The target is the putative antitoxin VapB45-like DNA-binding HTH domain-containing protein from Microbacterium.

Target sequence: MLGLADEYTVPLYSQAEAARIIGEPENTVRNWARGYAYRTTDGPKTSLSLITVSPHPFSRMSVPFVGLAEAYVIASLKKAGVPMQRIRPAVEAIRNEMGTAEALLSERLKTDGSEVLFDYVEGNGLTRSGLAVVRNKQGVIPEVVADYLQTISYVDGLVESFRPIRYGGTVFVDPRINAGRPSFVETGVRIIDVENRVAAGEPIAEVADDYDLDPDEIVRVIAADRAA

Starting binder: MLEEKVLKAMVSLIIELIRLYPEHSEELVSILKKNAGNLDAFIDGIGEFKDKYVTSEEDAKKFKKINNEFSNKIAKYYLEQ

The two are predicted to dock like this:
């Protein structure tokens, strides 16, 4: 659809799973995935969702990896303070400024999208200082957004994989590996396999030894996934 | 803020490490004070301490045992929540 390989565009995640991976409420991701109907002089039309979705009538998985990556970038705007009602205008402004529907997936977001990012993050609060922009002069990008984007790996200028910020760099998501299931950077082992064994009562040290993992990294993942 | 049981486990870890490294007690207390609200930062601080001061094979085994007990306490707390 977007010219990316099939594994990047095939549905891999439920909206609940996508929300968990990017650290946002499920309702928030549902709102971003939702299109809505409206009428024009040419008949009914549906507005596009903010993120790429691939609905299938017999599948609960509606979010491909590209949609997950878009949601992750949008989450950075929300975390940076963009109000929910301004998220759609901000995304549309970014895409228009960069001249591409793939703006959120593009490495060019860090440079060509920087003016819009600044306007929506810093300009929403008139009291927000320009000091954050000055401190990030190499990348004219709000600090919180920059923190998210630093966790994204790009190949040929487009998103390849990312390390969800909620796991502090210990976990990655790559649609080519483990069907896009979150996996430990250290070994490529799926975090769910490790979490299930620990939840079943196996001591962390034994699970860690079996998978060649650092017990501290297992603790980080469990804490992140089970924190209220 | 961290839950009381998590903070208690962090304090217990620091106490055990002070027994092993009494000459570094001020640094160990500082790691706890600086990071009492952030488990990830606390784990990072303990890792840095390990890298600096846990040099003998015997101490590495003692450190691993103490750290494994801490890890199990933290995991148990979050899994029972």
């Amino acid at each position: 659809m977007l010219g990316l390989a099939d594994e990047y565009t095939v549905p891999l995640y439920s909206q609940a799973e996508a929300a968990r991976i990017i650290g946002e409420p499920e309702n928030t991701v549902r709102n971003w995935a939702r299109g809505y109907a409206y009428r024009t002089t040419d008949g009914p039309k549906t507005s596009l969702s903010l993120i790429t979705v691939s609905p299938h009538p017999f599948s609960r998985m509606s979010v491909p990896f590209v949609g997950l990556a878009e949601a992750y970038v949008i989450a950075s705007l929300k975390k940076a303070g963009v109000p929910m009602q301004r998220i759609r205008p901000a995304v549309e402004a970014i895409r228009n400024e960069m001249g591409t529907a793939e703006a959120l997936l593009s490495e060019r977001l860090k440079t060509d999208g920087s003016e819009v990012l600044f306007d929506y993050v810093e300009g929403n609060g008139l009291t927000r200082s320009g000091l954050a922009v000055v401190r990030n002069k190499q990348g004219v990008i709000p600090e919180v957004v920059a923190d998210y984007l630093q966790t994204i790996s790009y190949v040929d200028g487009l998103v390849e994989s990312f390390r969800p910020i909620r796991y502090g760099g210990t976990v990655f998501v790559d649609p080519r590996i483990n069907a896009g299931r979150p996996s430990f950077v250290e070994t490529g082992v799926r975090i769910i396999d490790v979490e299930n064994r620990v939840a079943a009562g196996e001591p962390i040290a034994e699970v860690a030894d079996d998978y060649d993992l650092d017990p501290d990294e297992i603790v980080r993942v469990i804490a992140a996934d089970r924190a209220a | 803020m961290l839950e009381e049981k998590v903070l208690k486990a962090m304090v217990s870890l620091i106490i055990e490490l002070i027994r092993l490294y009494p000459e570094h007690s001020e640094e160990l207390v500082s790691i706890l004070k600086k990071n009492a609200g952030n488990l990830d930062a606390f784990i990072d601080g303990i890792g840095e301490f390990k890298d600096k001061y846990v040099t003998s094979e015997e101490d590495a085994k003692k450190f691993k045992k103490i750290n494994n007990e801490f890890s199990n306490k933290i995991a148990k707390y979050y899994l029972e929540q």

All structures and outcomes here are computed predictions, not measurements.

## Tyr78→Gln

Problem: The binder's Tyr78, on helix 4, rests against target Ala223 and Arg226. Is predicted binding tighter or looser after Tyr78→Gln?

Solution: Far looser, so the starting design remains the incumbent. The variant cannot be placed reliably on the target. Glutamine probably cannot replace the ring's broad packing surface.

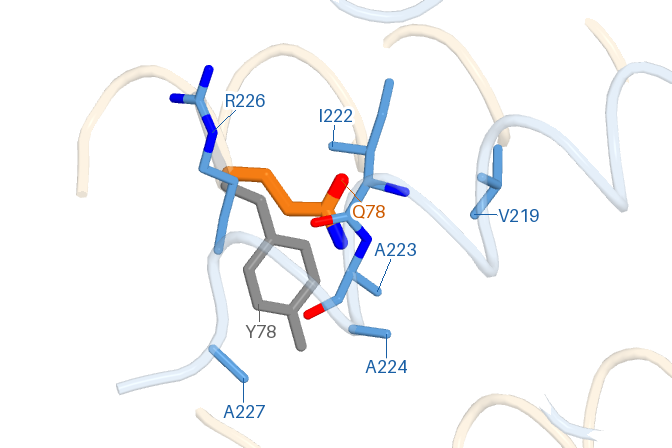
Tyr78→Gln laid onto the earlier pose near target Ala223 and Arg226, with the old side chain gray, the new one orange and target residues blue. Each close-up shows one of several predicted models, with close polar atoms joined by dashes; the text goes by what most predictions agree on, which may be fewer bonds.

## Asp40→Asn and Ser71→Ala

Problem: On binder helix 3, Asp40 forms a salt bridge and a backbone hydrogen bond with target Arg220. Ser71, on helix 4, touches target Ile204. Would a colleague be right to expect weaker binding from Asp40→Asn with Ser71→Ala?

Solution: No, predicted binding is stronger, and this variant becomes the incumbent. Asn40 trades the salt bridge for a hydrogen bond, keeping the backbone bond. Ala71 still touches Ile204 and may suit that nonpolar neighbor better, but neither substitution can be credited alone.

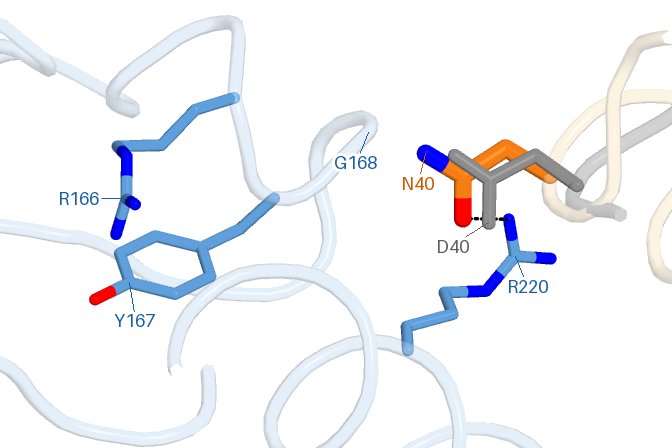
Asp40→Asn beside target Arg166, Tyr167, Gly168 and Arg220.

## Asn68→Leu

Problem: Binder Asn68, on helix 4, lies against target Ala205. Would dropping Asn68→Leu mean missing a better binder?

Solution: Yes, it is predicted to bind better and becomes the incumbent. Leu68 covers target Ala205 and Pro215, a nonpolar patch that likely favors leucine. Binder Asn40 also gains contacts with target Gly168 and the Arg166 backbone. Binder Lys64 loses a salt bridge to target Asp209, and binder Asn72 a hydrogen bond to the target's Ile204 backbone.

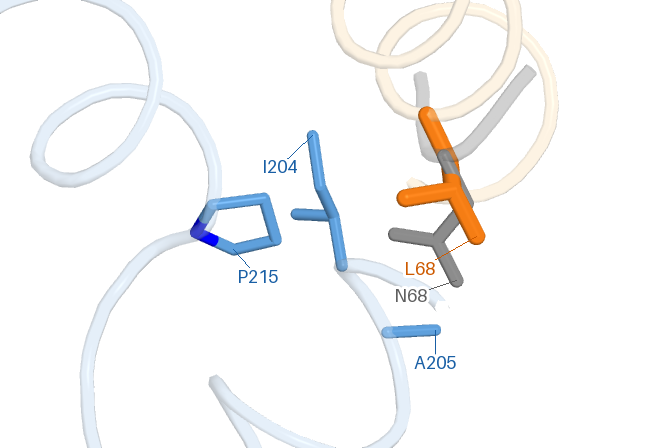
Asn68→Leu beside target Ile204, Ala205 and Pro215.

## Gln81→Arg

Problem: Gln81, the binder's last residue, now only grazes target Arg226. Does modelled binding get worse or better with Gln81→Arg?

Solution: Most likely neither, and the incumbent stays. Arg81 merely brushes target Ala227 and Ala228, probably too lightly to matter.

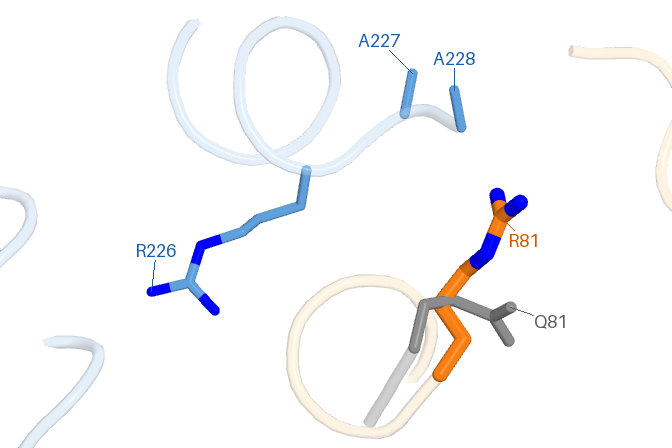
Gln81→Arg near target Arg226, Ala227 and Ala228.

## Leu79→Ile

Problem: Leu79, on binder helix 4, packs against target Val198, Ala199 and Ile222. How does Leu79→Ile compare with the incumbent in predicted affinity?

Solution: It matches closely, and Leu79 stays. Isoleucine reaches the same residues, though binder Asn40 loses touch with target Gly168. This hydrophobic patch apparently accepts either shape.

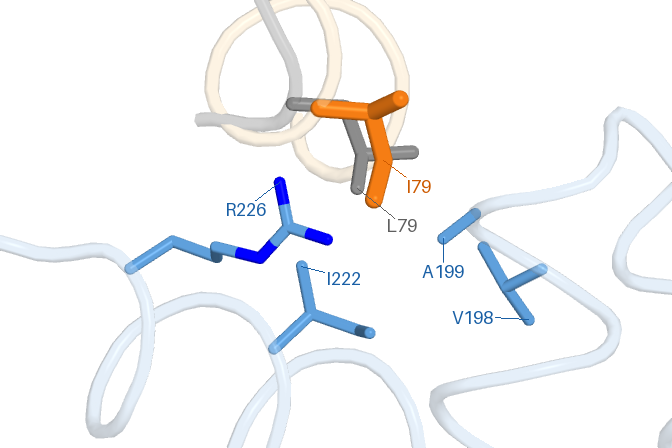
Leu79→Ile beside target Val198, Ala199, Ile222 and Arg226.

## Ala75→Val

Problem: Ala75, on binder helix 4, contacts target Ile204. Does Ala75→Val leave binding intact?

Solution: Yes, and it improves predicted binding, giving a new incumbent. Val75 keeps Ile204 and adds target Val219 and Ile222. Its extra methyl groups probably fill hydrophobic space that alanine leaves empty.

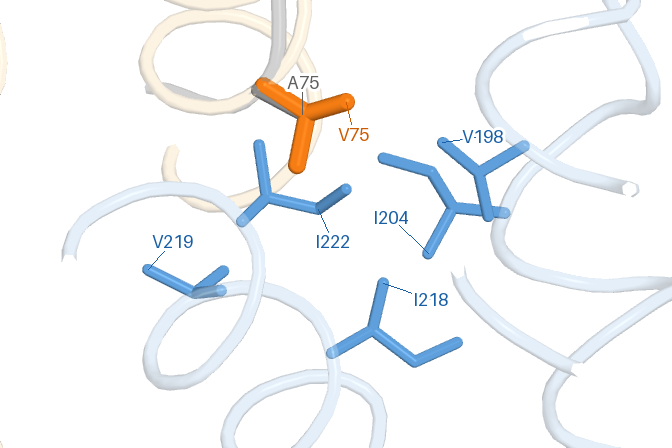
Ala75→Val among target Val198, Ile204, Ile218, Val219 and Ile222.

## Ile74→Tyr

Problem: Ile74, on binder helix 4, sits against target Val219. Tighter or looser binding after Ile74→Tyr?

Solution: Much looser, by prediction, so Ile74 stays. No dependable bound arrangement emerges, leaving the cause uncertain. The ring may be too bulky for this spot.

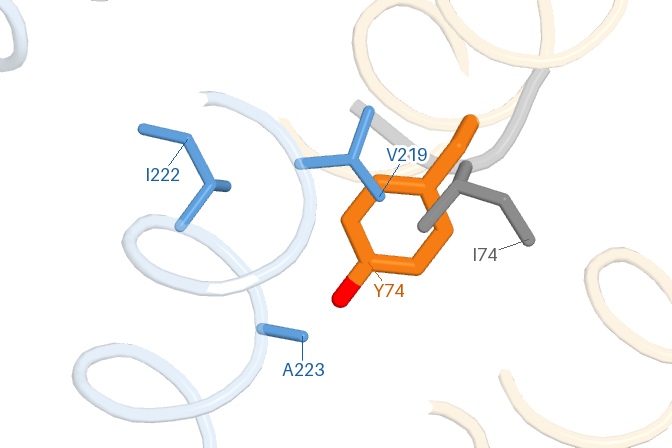
Ile74→Tyr near target Val219, Ile222 and Ala223.

## Asp44→Gln and Asn67→Arg

Problem: Binder Asp44, on helix 3, forms a salt bridge with target Arg220. Asn67, on helix 4, hydrogen-bonds to target Asp216. Would a colleague be right to expect weaker binding from Asp44→Gln with Asn67→Arg?

Solution: Yes, predicted binding is far weaker, and the incumbent stands. Arg67 forms salt bridges with target Asp214 and Asp216, but Gln44 hardly reaches Arg220, and binder Asn40 loses target Gly168. The lost charge pairing may outweigh the new ones, though the substitutions are not tested separately.

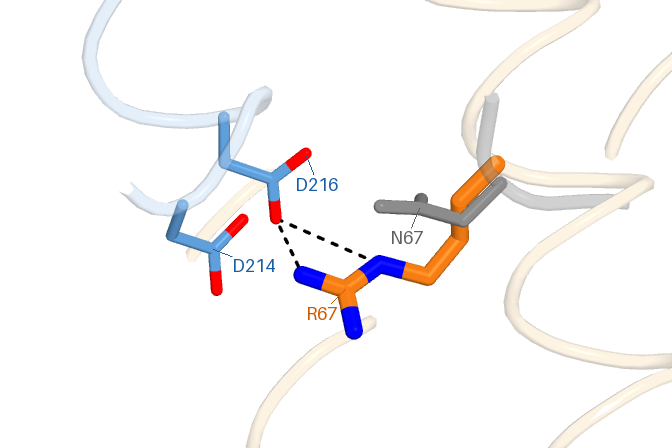
Asn67→Arg beside target Asp214 and Asp216.

## Asn40→Glu

Problem: Binder Asn40 hydrogen-bonds to target Arg220 and the Arg166 backbone while touching Gly168. Would dropping Asn40→Glu mean missing a better binder?

Solution: No, predicted binding declines sharply, and Asn40 stays. Glu40 makes only a hydrogen bond to the target's Gly168 backbone, with no salt bridge to Arg220 despite its charge. It is probably too long, and it lacks asparagine's side-chain hydrogen-bond donor.

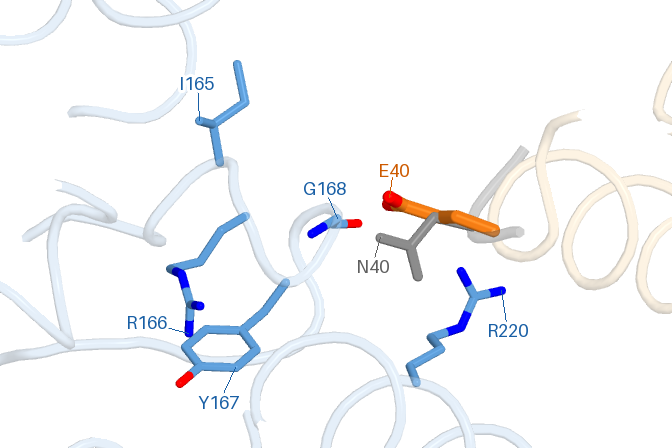
Asn40→Glu beside target Arg166, Gly168 and Arg220.

## Asn40→Tyr and Asn67→His

Problem: Binder Asn40 links target Arg166, Gly168 and Arg220, while Asn67 bonds to target Asp216. Does modelled binding get worse or better with Asn40→Tyr and Asn67→His?

Solution: Much worse, most likely, so the incumbent remains. His67 keeps the Asp216 bond. Tyr40 lies against target Tyr167, Gly168 and Arg220 and bonds to the Arg220 backbone, but loses Arg166. That loss may matter, although either substitution could be responsible.

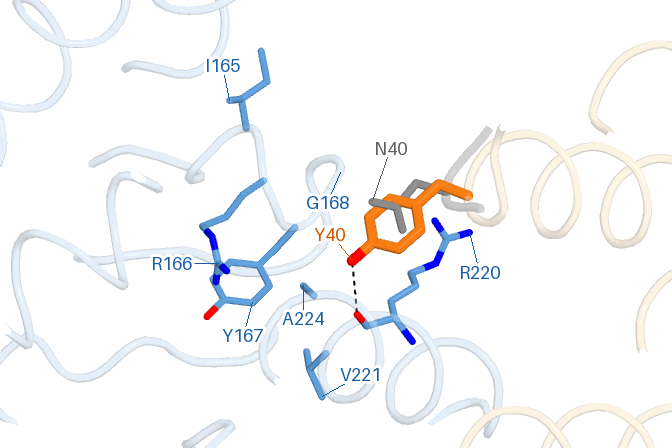
Asn40→Tyr beside target Arg166, Tyr167, Gly168 and Arg220.

## Ile43→Met and Ala71→Arg

Problem: Ile43, on binder helix 3, packs against target Asp216, Val219 and Arg220. Binder Ala71 skims target Ile204, Pro215 and Val219. How does Ile43→Met with Ala71→Arg compare with the incumbent in predicted affinity?

Solution: It falls far short and is set aside. Met43 keeps the same partners. Arg71 presses on target Pro215, Asp216 and Val219 and forms a salt bridge with Asp216, but binder Leu68 loses both its contacts. Arginine may crowd it out, though methionine's part is unknown.

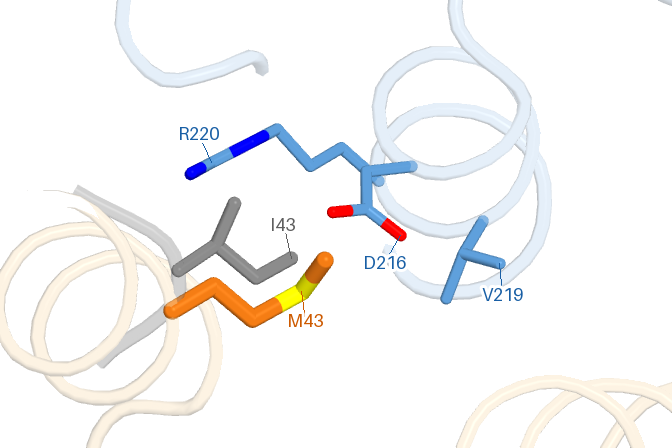
Ile43→Met beside target Asp216, Val219 and Arg220.

## Leu68→Ser

Problem: Binder Leu68 covers target Ala205 and Pro215. Does Leu68→Ser leave binding intact?

Solution: No, it impairs predicted binding, and Leu68 stays. Ser68 makes no lasting contact with the target. Like the earlier asparagine, it probably offers too little nonpolar surface.

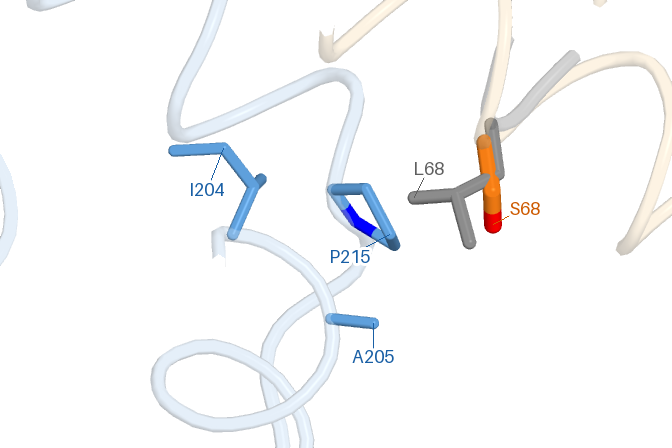
Leu68→Ser near target Ile204, Ala205 and Pro215.

## Asn40→Val

Problem: Binder Asn40 touches target Gly168 and bonds to Arg220 and the Arg166 backbone. Tighter or looser binding after Asn40→Val?

Solution: Far looser in the prediction, so the incumbent holds. Val40 only rests against Arg220. Its side chain cannot hydrogen-bond, and a new salt bridge between binder Lys50 and target Asp214 apparently fails to compensate.

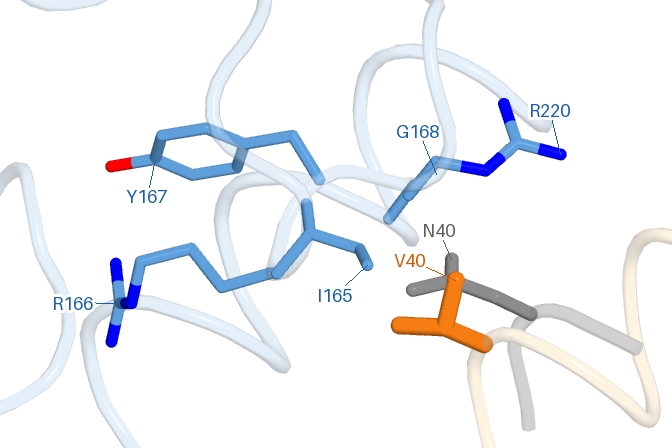
Asn40→Val beside target Arg166, Gly168 and Arg220.

## Asn40→Asp and Leu68→Thr

Problem: Binder Asn40 spans target Arg166, Gly168 and Arg220, and Leu68 packs against target Ala205 and Pro215. Would a colleague be right to expect weaker binding from Asn40→Asp with Leu68→Thr?

Solution: Yes, predicted binding is much weaker, and the incumbent stays. Asp40 restores the original bonds to Arg220 but loses Arg166 and Gly168, while Thr68 scarcely meets Ala205. Both losses plausibly contribute, in unknown shares.

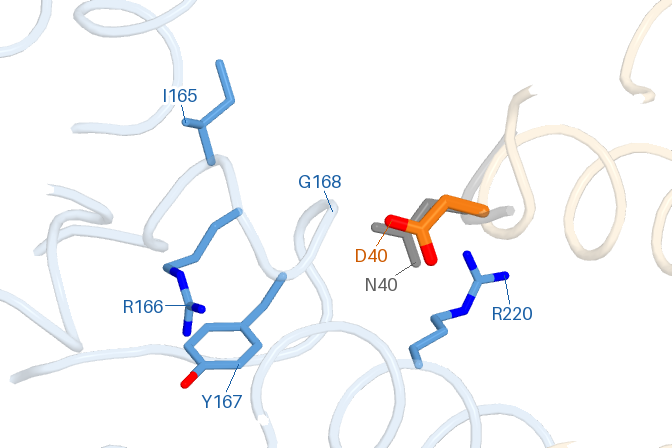
Asn40→Asp beside target Arg166, Gly168 and Arg220.

## Gln81→Glu

Problem: Binder Gln81 lightly brushes target Arg226. Would dropping Gln81→Glu mean missing a better binder?

Solution: No, it is predicted to bind about the same, and Gln81 stays. Glu81 holds no steady contact, even with the oppositely charged Arg226 nearby, perhaps because the chain end is mobile.

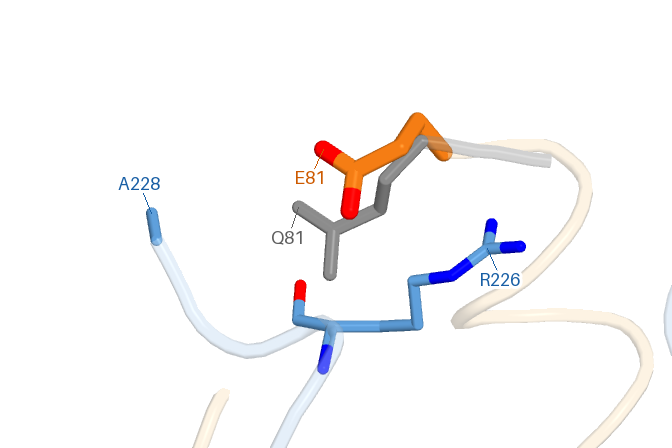
Gln81→Glu near target Arg226 and Ala228.

## What this target wants

The best design carries Asp40→Asn, Asn68→Leu, Ser71→Ala and Ala75→Val. It has a confidently modelled interface and is predicted to bind far better than the start.

Final binder: MLEEKVLKAMVSLIIELIRLYPEHSEELVSILKKNAGNLNAFIDGIGEFKDKYVTSEEDAKKFKKINLEFANKIVKYYLEQ

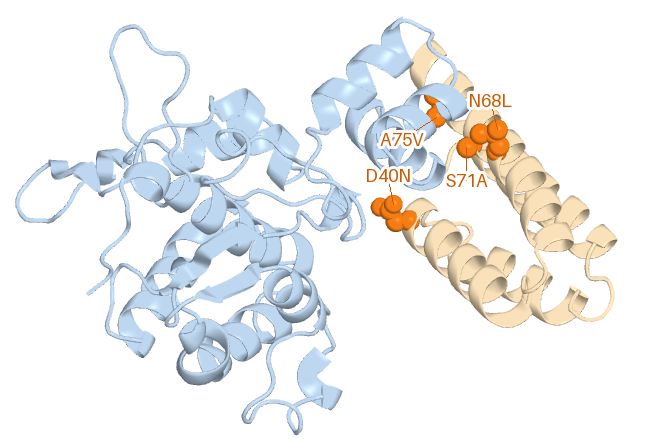
The final complex, with the target pale blue, the binder pale orange and the substituted side chains as orange spheres.

Along binder helix 4, the predictions favor well-fitted hydrophobic side chains: Leu68 on target Ala205 and Pro215, Ile74 on Val219, Val75 among Ile204, Val219 and Ile222, and leucine or isoleucine at 79 on Val198 and Ala199. Binder Tyr78 supplies a ring against target Ala223, Arg226 and Ala227.

At binder position 40 they favor asparagine, a short amide that reaches both target Arg220 and the Arg166 backbone. The best design also keeps Ile43 against target Asp216, Val219 and Arg220, Asp44 paired with Arg220, Asn67 bonded to Asp216, and a small residue at 71, although these positions change only in paired substitutions. Binder position 81 tolerates either charge.

The predictions argue against glutamate or valine at binder position 40, small polar residues at 68, tyrosine at 74 and glutamine at 78. They also discourage giving up existing contacts for new salt bridges.